Q: An arginine stands out on a loop of the target, between a tryptophan and a valine. The target is the DHFR domain of Leishmania amazonensis bifunctional dihydrofolate reductase-thymidylate synthase.

Its sequence is: AFSIVVALDKQHGIGDGESIPWRVPEDMAFFKDQTTLLRNKKPPTDKKRNAVVMGRKTWESVPVKFRPLKGRLNVVLSSKATVEELLAPLPEEKRAAAAQDIVVVNGGLAAAVRLLARPPYCSSIETAYCVGGAQVYADAMLSPCVEKLQEVYLTRIHTTAPACTRFFPFPPENAATAWDLASSQGRRKSAVDGLEFEICKYVP

The starting 84-residue minibinder is: GKTIRYRYSTLERPVIKITYDNGDKVLVAVNDPDDSDPDRPFTLQYKSADGEEIERQLSDDEARASLKKFGVPAKDIEDLIKMR

How should I read the trials?

A: Each is compared with the parent sequence, the best design so far. Structures and outcomes, however plausible, are computed rather than measured.

Q: Tell me what lysine in place of the binder's Arg7 does to predicted affinity.

A: Leaves it about unchanged, so the parent sequence stays. On the first strand, lysine keeps the salt bridge to target Asp16 and adds one to Glu18, with no evident net benefit.

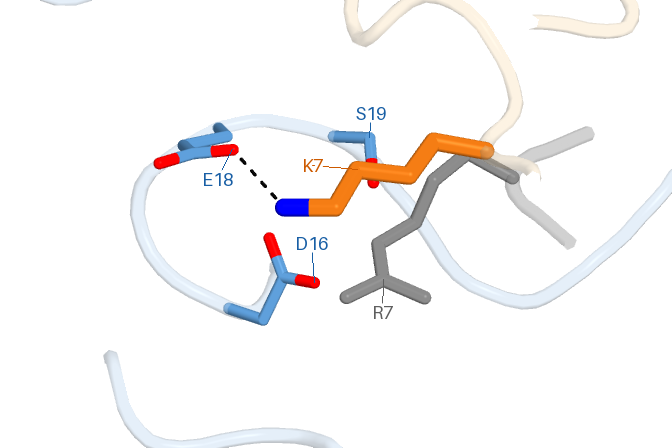
Lysine in place of Arg7 near target Asp16, Glu18 and Ser19, with the old side chain gray, the new one orange and target residues blue. Here and below, any dashes link polar atoms that lie close in one sampled model; the description keeps to bonds found in a majority of the models.

Q: How does methionine in place of binder Leu11 affect the thermodynamic favourability of binding?

A: It is essentially unaffected in the model, and leucine stays. Either loop residue rests against target Phe31 and Thr58, though methionine also reaches Val131.

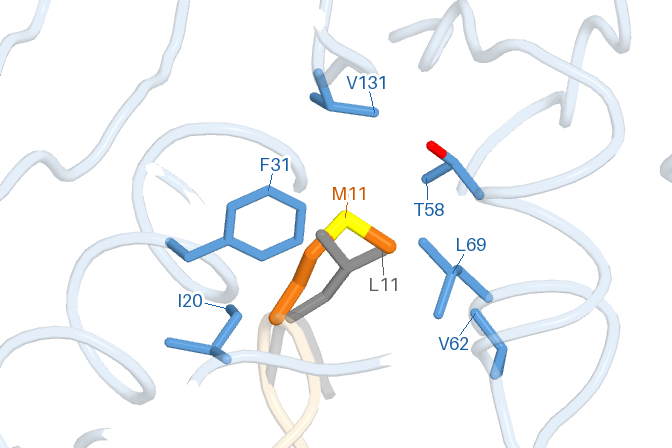
Methionine in place of Leu11, with target Phe31, Thr58 and Val131.

Q: What would you expect valine in place of binder Ile16 to do to binding strength?

A: Probably strengthen it, so valine is carried forward. Both second-strand residues only graze target Arg23, which leaves the gain unexplained locally. Binder Arg7 and Val15 gain backbone hydrogen bonds to target Trp22 and Arg23 respectively, so the smaller side chain may let the strands settle.

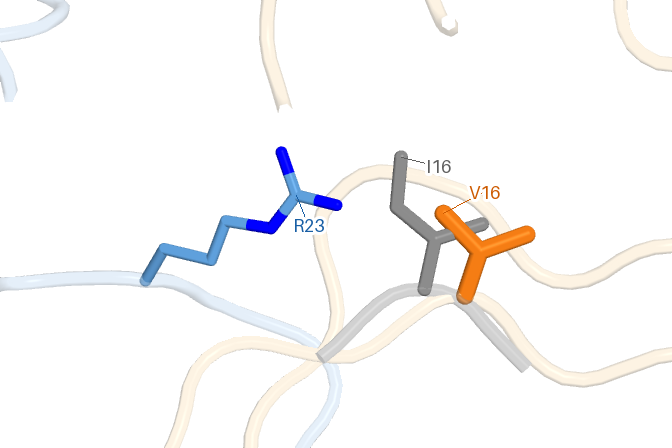
Valine in place of Ile16, with target Arg23.

Q: True or false: the binder holds more strongly with alanine in place of Ser9, methionine in place of both Arg13 and Leu27, and proline in place of Asp35.

A: False; predicted binding gets far weaker, and the set is dropped. Alanine lacks serine's hydroxyl, and this loop position loses its hydrogen bonds to target Trp22. Proline gives up a salt bridge to target Lys70, while both methionines touch target Pro63. The polar losses may matter, but no substitution is isolated.

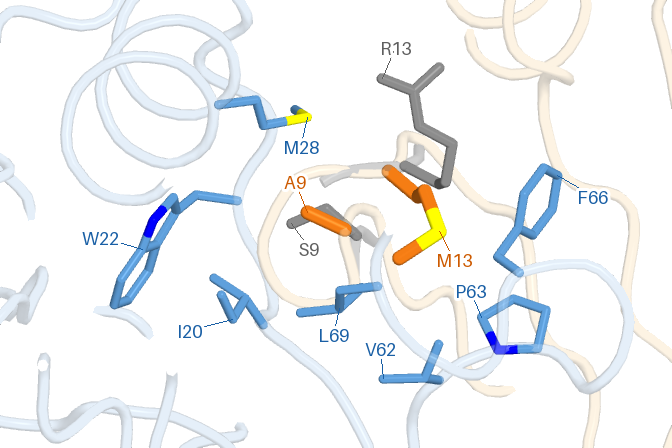
Alanine in place of Ser9 and methionine in place of Arg13, with target Trp22, Pro63 and Phe66.

Q: Does binding get worse or better with lysine in place of binder Arg7, phenylalanine in place of Glu12, tyrosine in place of Val15 and leucine in place of Ala63?

A: Far worse, by prediction, so none is kept. The binder shifts, losing the backbone bonds from positions 7 and 15 to target Trp22 and Arg23, and Glu12's salt bridge to target Arg72. Both new rings meet target Pro63, apparently without compensating. Position 63, in the binder's first helix, makes no lasting contact.

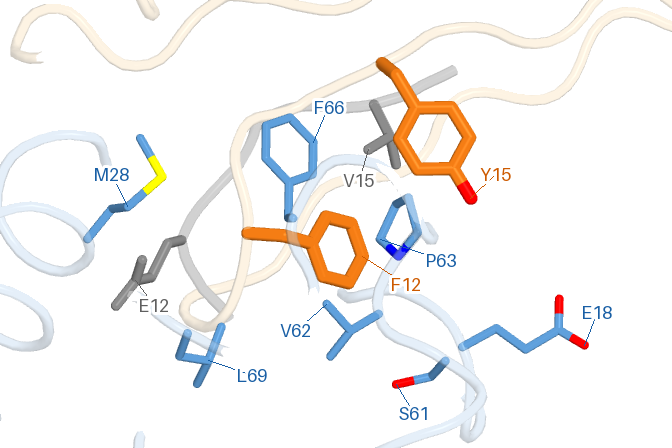
Phenylalanine in place of Glu12 and tyrosine in place of Val15, with target Val62, Pro63 and Phe66.

Q: With phenylalanine in place of its Leu80, does the binder bind more or less avidly?

A: Less avidly, the model suggests, so leucine stays. This second-helix leucine only brushes target Arg23, and phenylalanine finds no stable contact. Binder Arg7 loses its backbone bond to target Trp22, perhaps because the bulkier ring disturbs the binder's own packing.

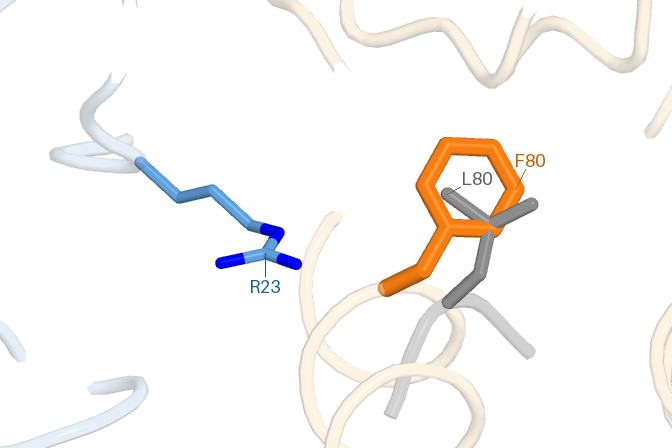
Phenylalanine in place of Leu80, with target Arg23.

Q: Tell me what asparagine in place of binder Thr19 does to affinity.

A: Raises it, in the prediction, and it joins Val16 in the parent sequence. Threonine has no consistent target partner, whereas asparagine hydrogen-bonds to target Glu18. Its amide plausibly reaches farther from the second strand.

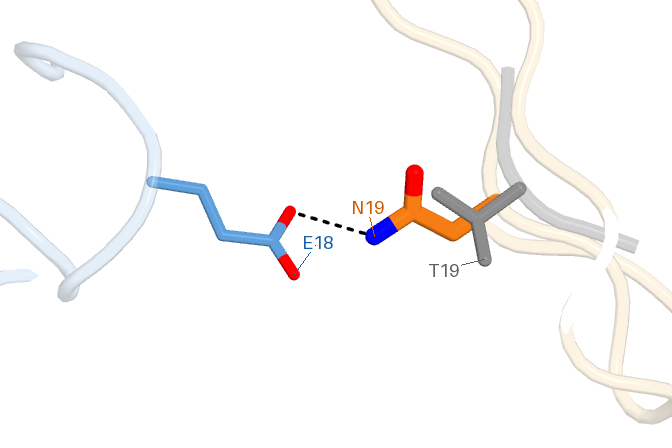
Asparagine in place of Thr19, with target Glu18.

Q: How is the favourability of binding affected by phenylalanine in place of binder Arg13, isoleucine in place of Val16, tryptophan in place of Leu27 and alanine in place of Thr43?

A: It is computed to fall sharply, and the parent sequence stands. Phenylalanine adds contact with target Val62 and Leu69, tryptophan with Val62 and Val64, and alanine still touches target Lys65. However, the backbone bond to target Trp22 disappears. Undoing the earlier valine substitution may contribute, though this trial cannot assign blame.

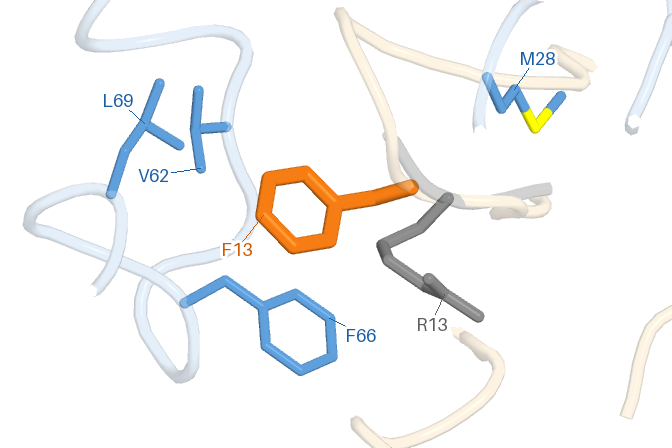
Phenylalanine in place of Arg13, with target Val62, Phe66 and Leu69.

Q: What, if anything, would you expect threonine in place of binder Glu12 to do to binding?

A: I would expect much weaker binding, so it is not adopted here. The loop glutamate lies against target Phe31 and Lys32 and pairs with Arg72. Threonine, shorter and uncharged, meets target Val62 and Phe66 instead, and the binder shifts. The salt bridge may anchor this parent's pose.

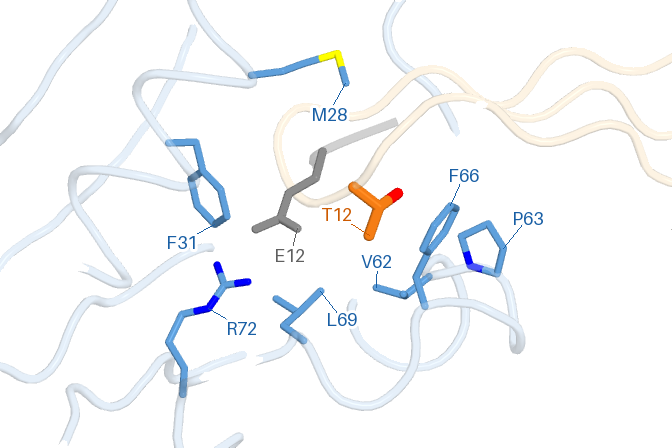
Threonine in place of Glu12, with target Phe31, Val62, Phe66 and Arg72.

Q: True or false: serine in place of binder Met83 strengthens binding.

A: False; modelled binding weakens, and methionine stays. From the second helix it lies against target Arg23, Pro25 and Val192, which serine scarcely reaches. That patch seems to suit a long nonpolar side chain.

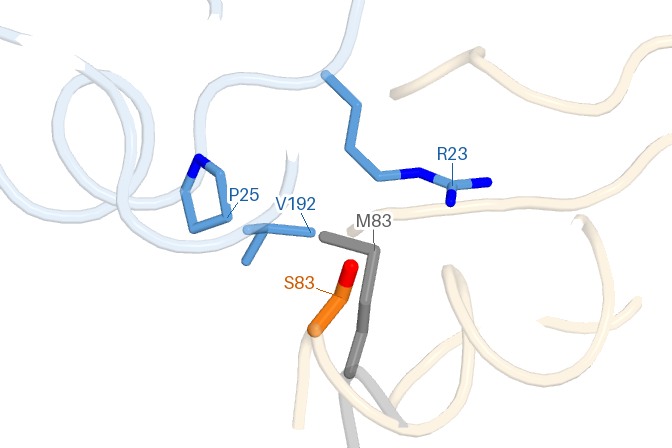
Serine in place of Met83, with target Arg23, Pro25 and Val192.

Q: Is binding worse or better with proline in place of binder Tyr6, lysine in place of Arg7, phenylalanine in place of Ser9 and glycine in place of Pro14?

A: Far worse, by prediction, and all are discarded. In the parent sequence, positions 6, 7 and 9 hydrogen-bond with the target loop carrying Ile20, Trp22 and Arg23, while binder Pro14 touches target Met28. The variant cannot be placed reliably, so its contacts offer no explanation.

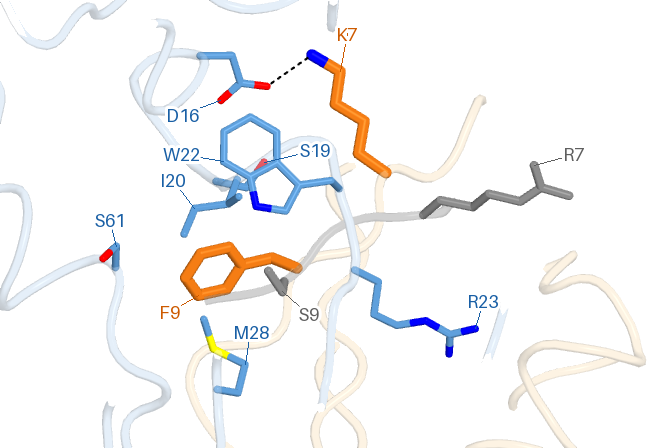
Phenylalanine in place of Ser9 and lysine in place of Arg7, with target Ile20, Trp22 and Arg23.

Q: With lysine in place of its Arg7, threonine in place of Glu12, proline in place of Arg13 and arginine in place of Lys82, does the binder bind more or less avidly?

A: Slightly more avidly, the model suggests, and all four enter the parent sequence. The binder repositions. Position 7 trades its backbone bond to target Trp22 for a salt bridge with Glu18 and hydrogen bonds to the target backbone at Glu18 and Ser61. Binder Thr12 and Pro13 rest on target Phe66, and binder Arg82 skims target Ala191 and Val192. Alone, the lysine is neutral and the threonine very harmful in earlier parents, so the effects seem to depend on context.

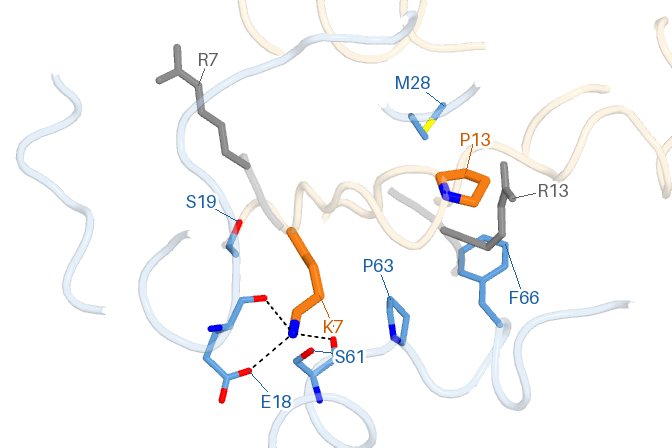
Lysine in place of Arg7 and proline in place of Arg13, with the old binder laid onto the new pose beside target Glu18, Ser61 and Phe66.

Q: Tell me what happens to affinity with proline in place of binder Tyr6, serine in place of Thr12, lysine in place of Asp50 and asparagine in place of Met83.

A: Predicted affinity drops steeply, so none is retained. Proline, which has no backbone NH, loses the hydrogen bond to target Ser19. Asparagine bonds to target Arg23 but abandons Pro25, Met28 and Val192. Either loss could contribute. Serine still meets target Phe66, and binder position 50 has no steady partner before or after.

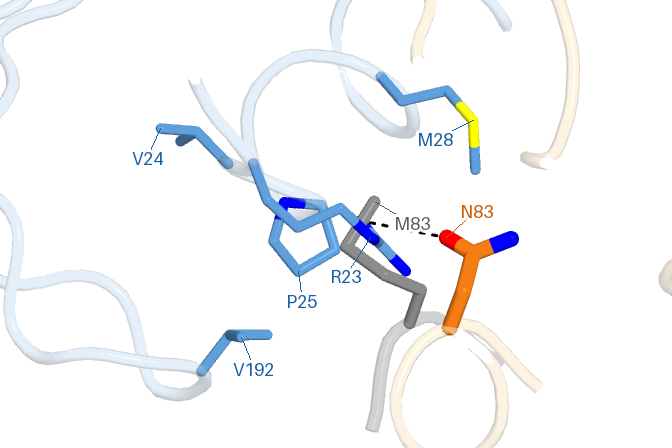
Asparagine in place of Met83, with target Arg23, Pro25, Met28 and Val192.

Q: How does phenylalanine in place of binder Thr10 affect the favourability of binding?

A: It hardly moves in the prediction, and threonine stays. The loop keeps its contact with target Phe31 but loses a hydrogen bond to Asp27. Extra nonpolar burial may offset that loss.

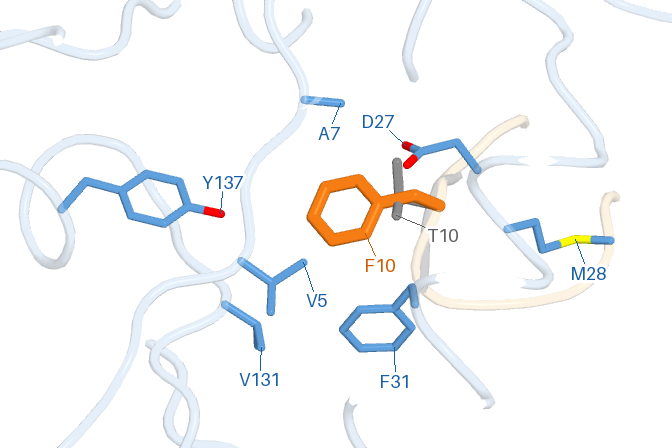
Phenylalanine in place of Thr10, with target Asp27 and Phe31.

Q: What would you expect phenylalanine in place of binder Thr12 to do to binding strength?

A: Probably nothing much, so the parent sequence stands. The ring keeps contact with target Phe66 and adds Val62 and Pro63, but covering more surface brings no computed advantage.

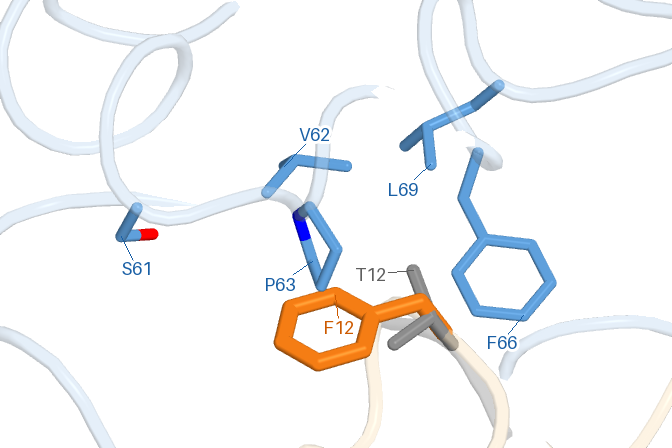
Phenylalanine in place of Thr12, with target Val62, Pro63 and Phe66.

Q: True or false: serine in place of binder Lys7 strengthens binding.

A: False; predicted binding gets weaker, and lysine stays. Serine loses the salt bridge to target Glu18 and the hydrogen bonds to the Glu18 and Ser61 backbone, presumably for lack of reach and charge.

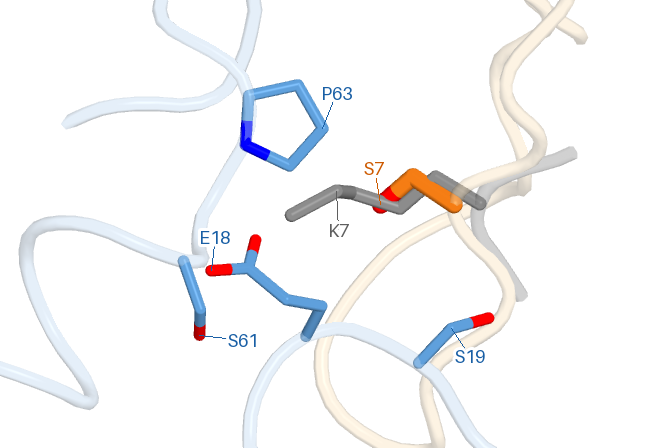
Serine in place of Lys7, with target Glu18, Ser61 and Pro63.

Q: Which design is best overall?

A: The one carrying Lys7, Thr12, Pro13, Val16, Asn19 and Arg82. It is predicted to bind far better than the start, with a confidently modelled interface.

Its sequence is: GKTIRYKYSTLTPPVVKINYDNGDKVLVAVNDPDDSDPDRPFTLQYKSADGEEIERQLSDDEARASLKKFGVPAKDIEDLIRMR

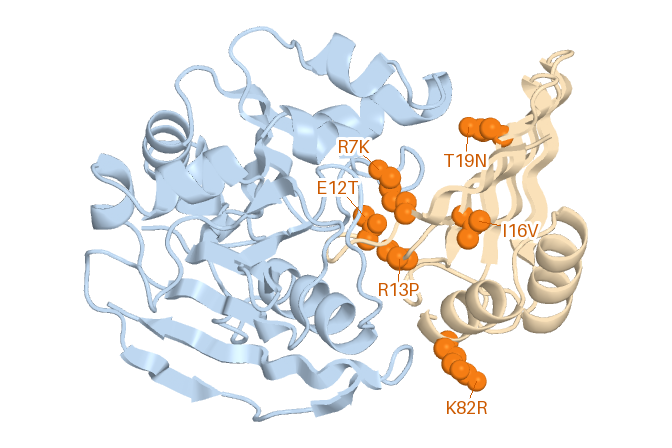
The final complex, with the target pale blue, the binder pale orange and side chains that differ from the start as orange spheres.

Q: What does this target want from a binder?

A: The predictions favour a long, positive side chain at binder position 7, near target Glu18, and a long nonpolar one at 83, against target Arg23, Pro25, Met28 and Val192. They prefer valine to isoleucine at 16 and asparagine to threonine at 19, although neither contacts the target steadily in the final pose.

In that pose, binder Tyr6 and Tyr8 use their backbones to bond with the target's Ser19 and Ile20 stretch. Binder positions 10 and 11 cover target Phe31, and 12 and 13 cover Phe66. Binder aspartates 32, 34, 35, 76 and 79 pair with target Lys32, Lys70 and Arg23, though none is tested alone.

The predictions disfavour serine at 7 or 83 and phenylalanine at 80. Proline at 6 is suspect, but appears only in combinations. Larger nonpolar side chains at 10, 11 or 12 add no predicted benefit on their own.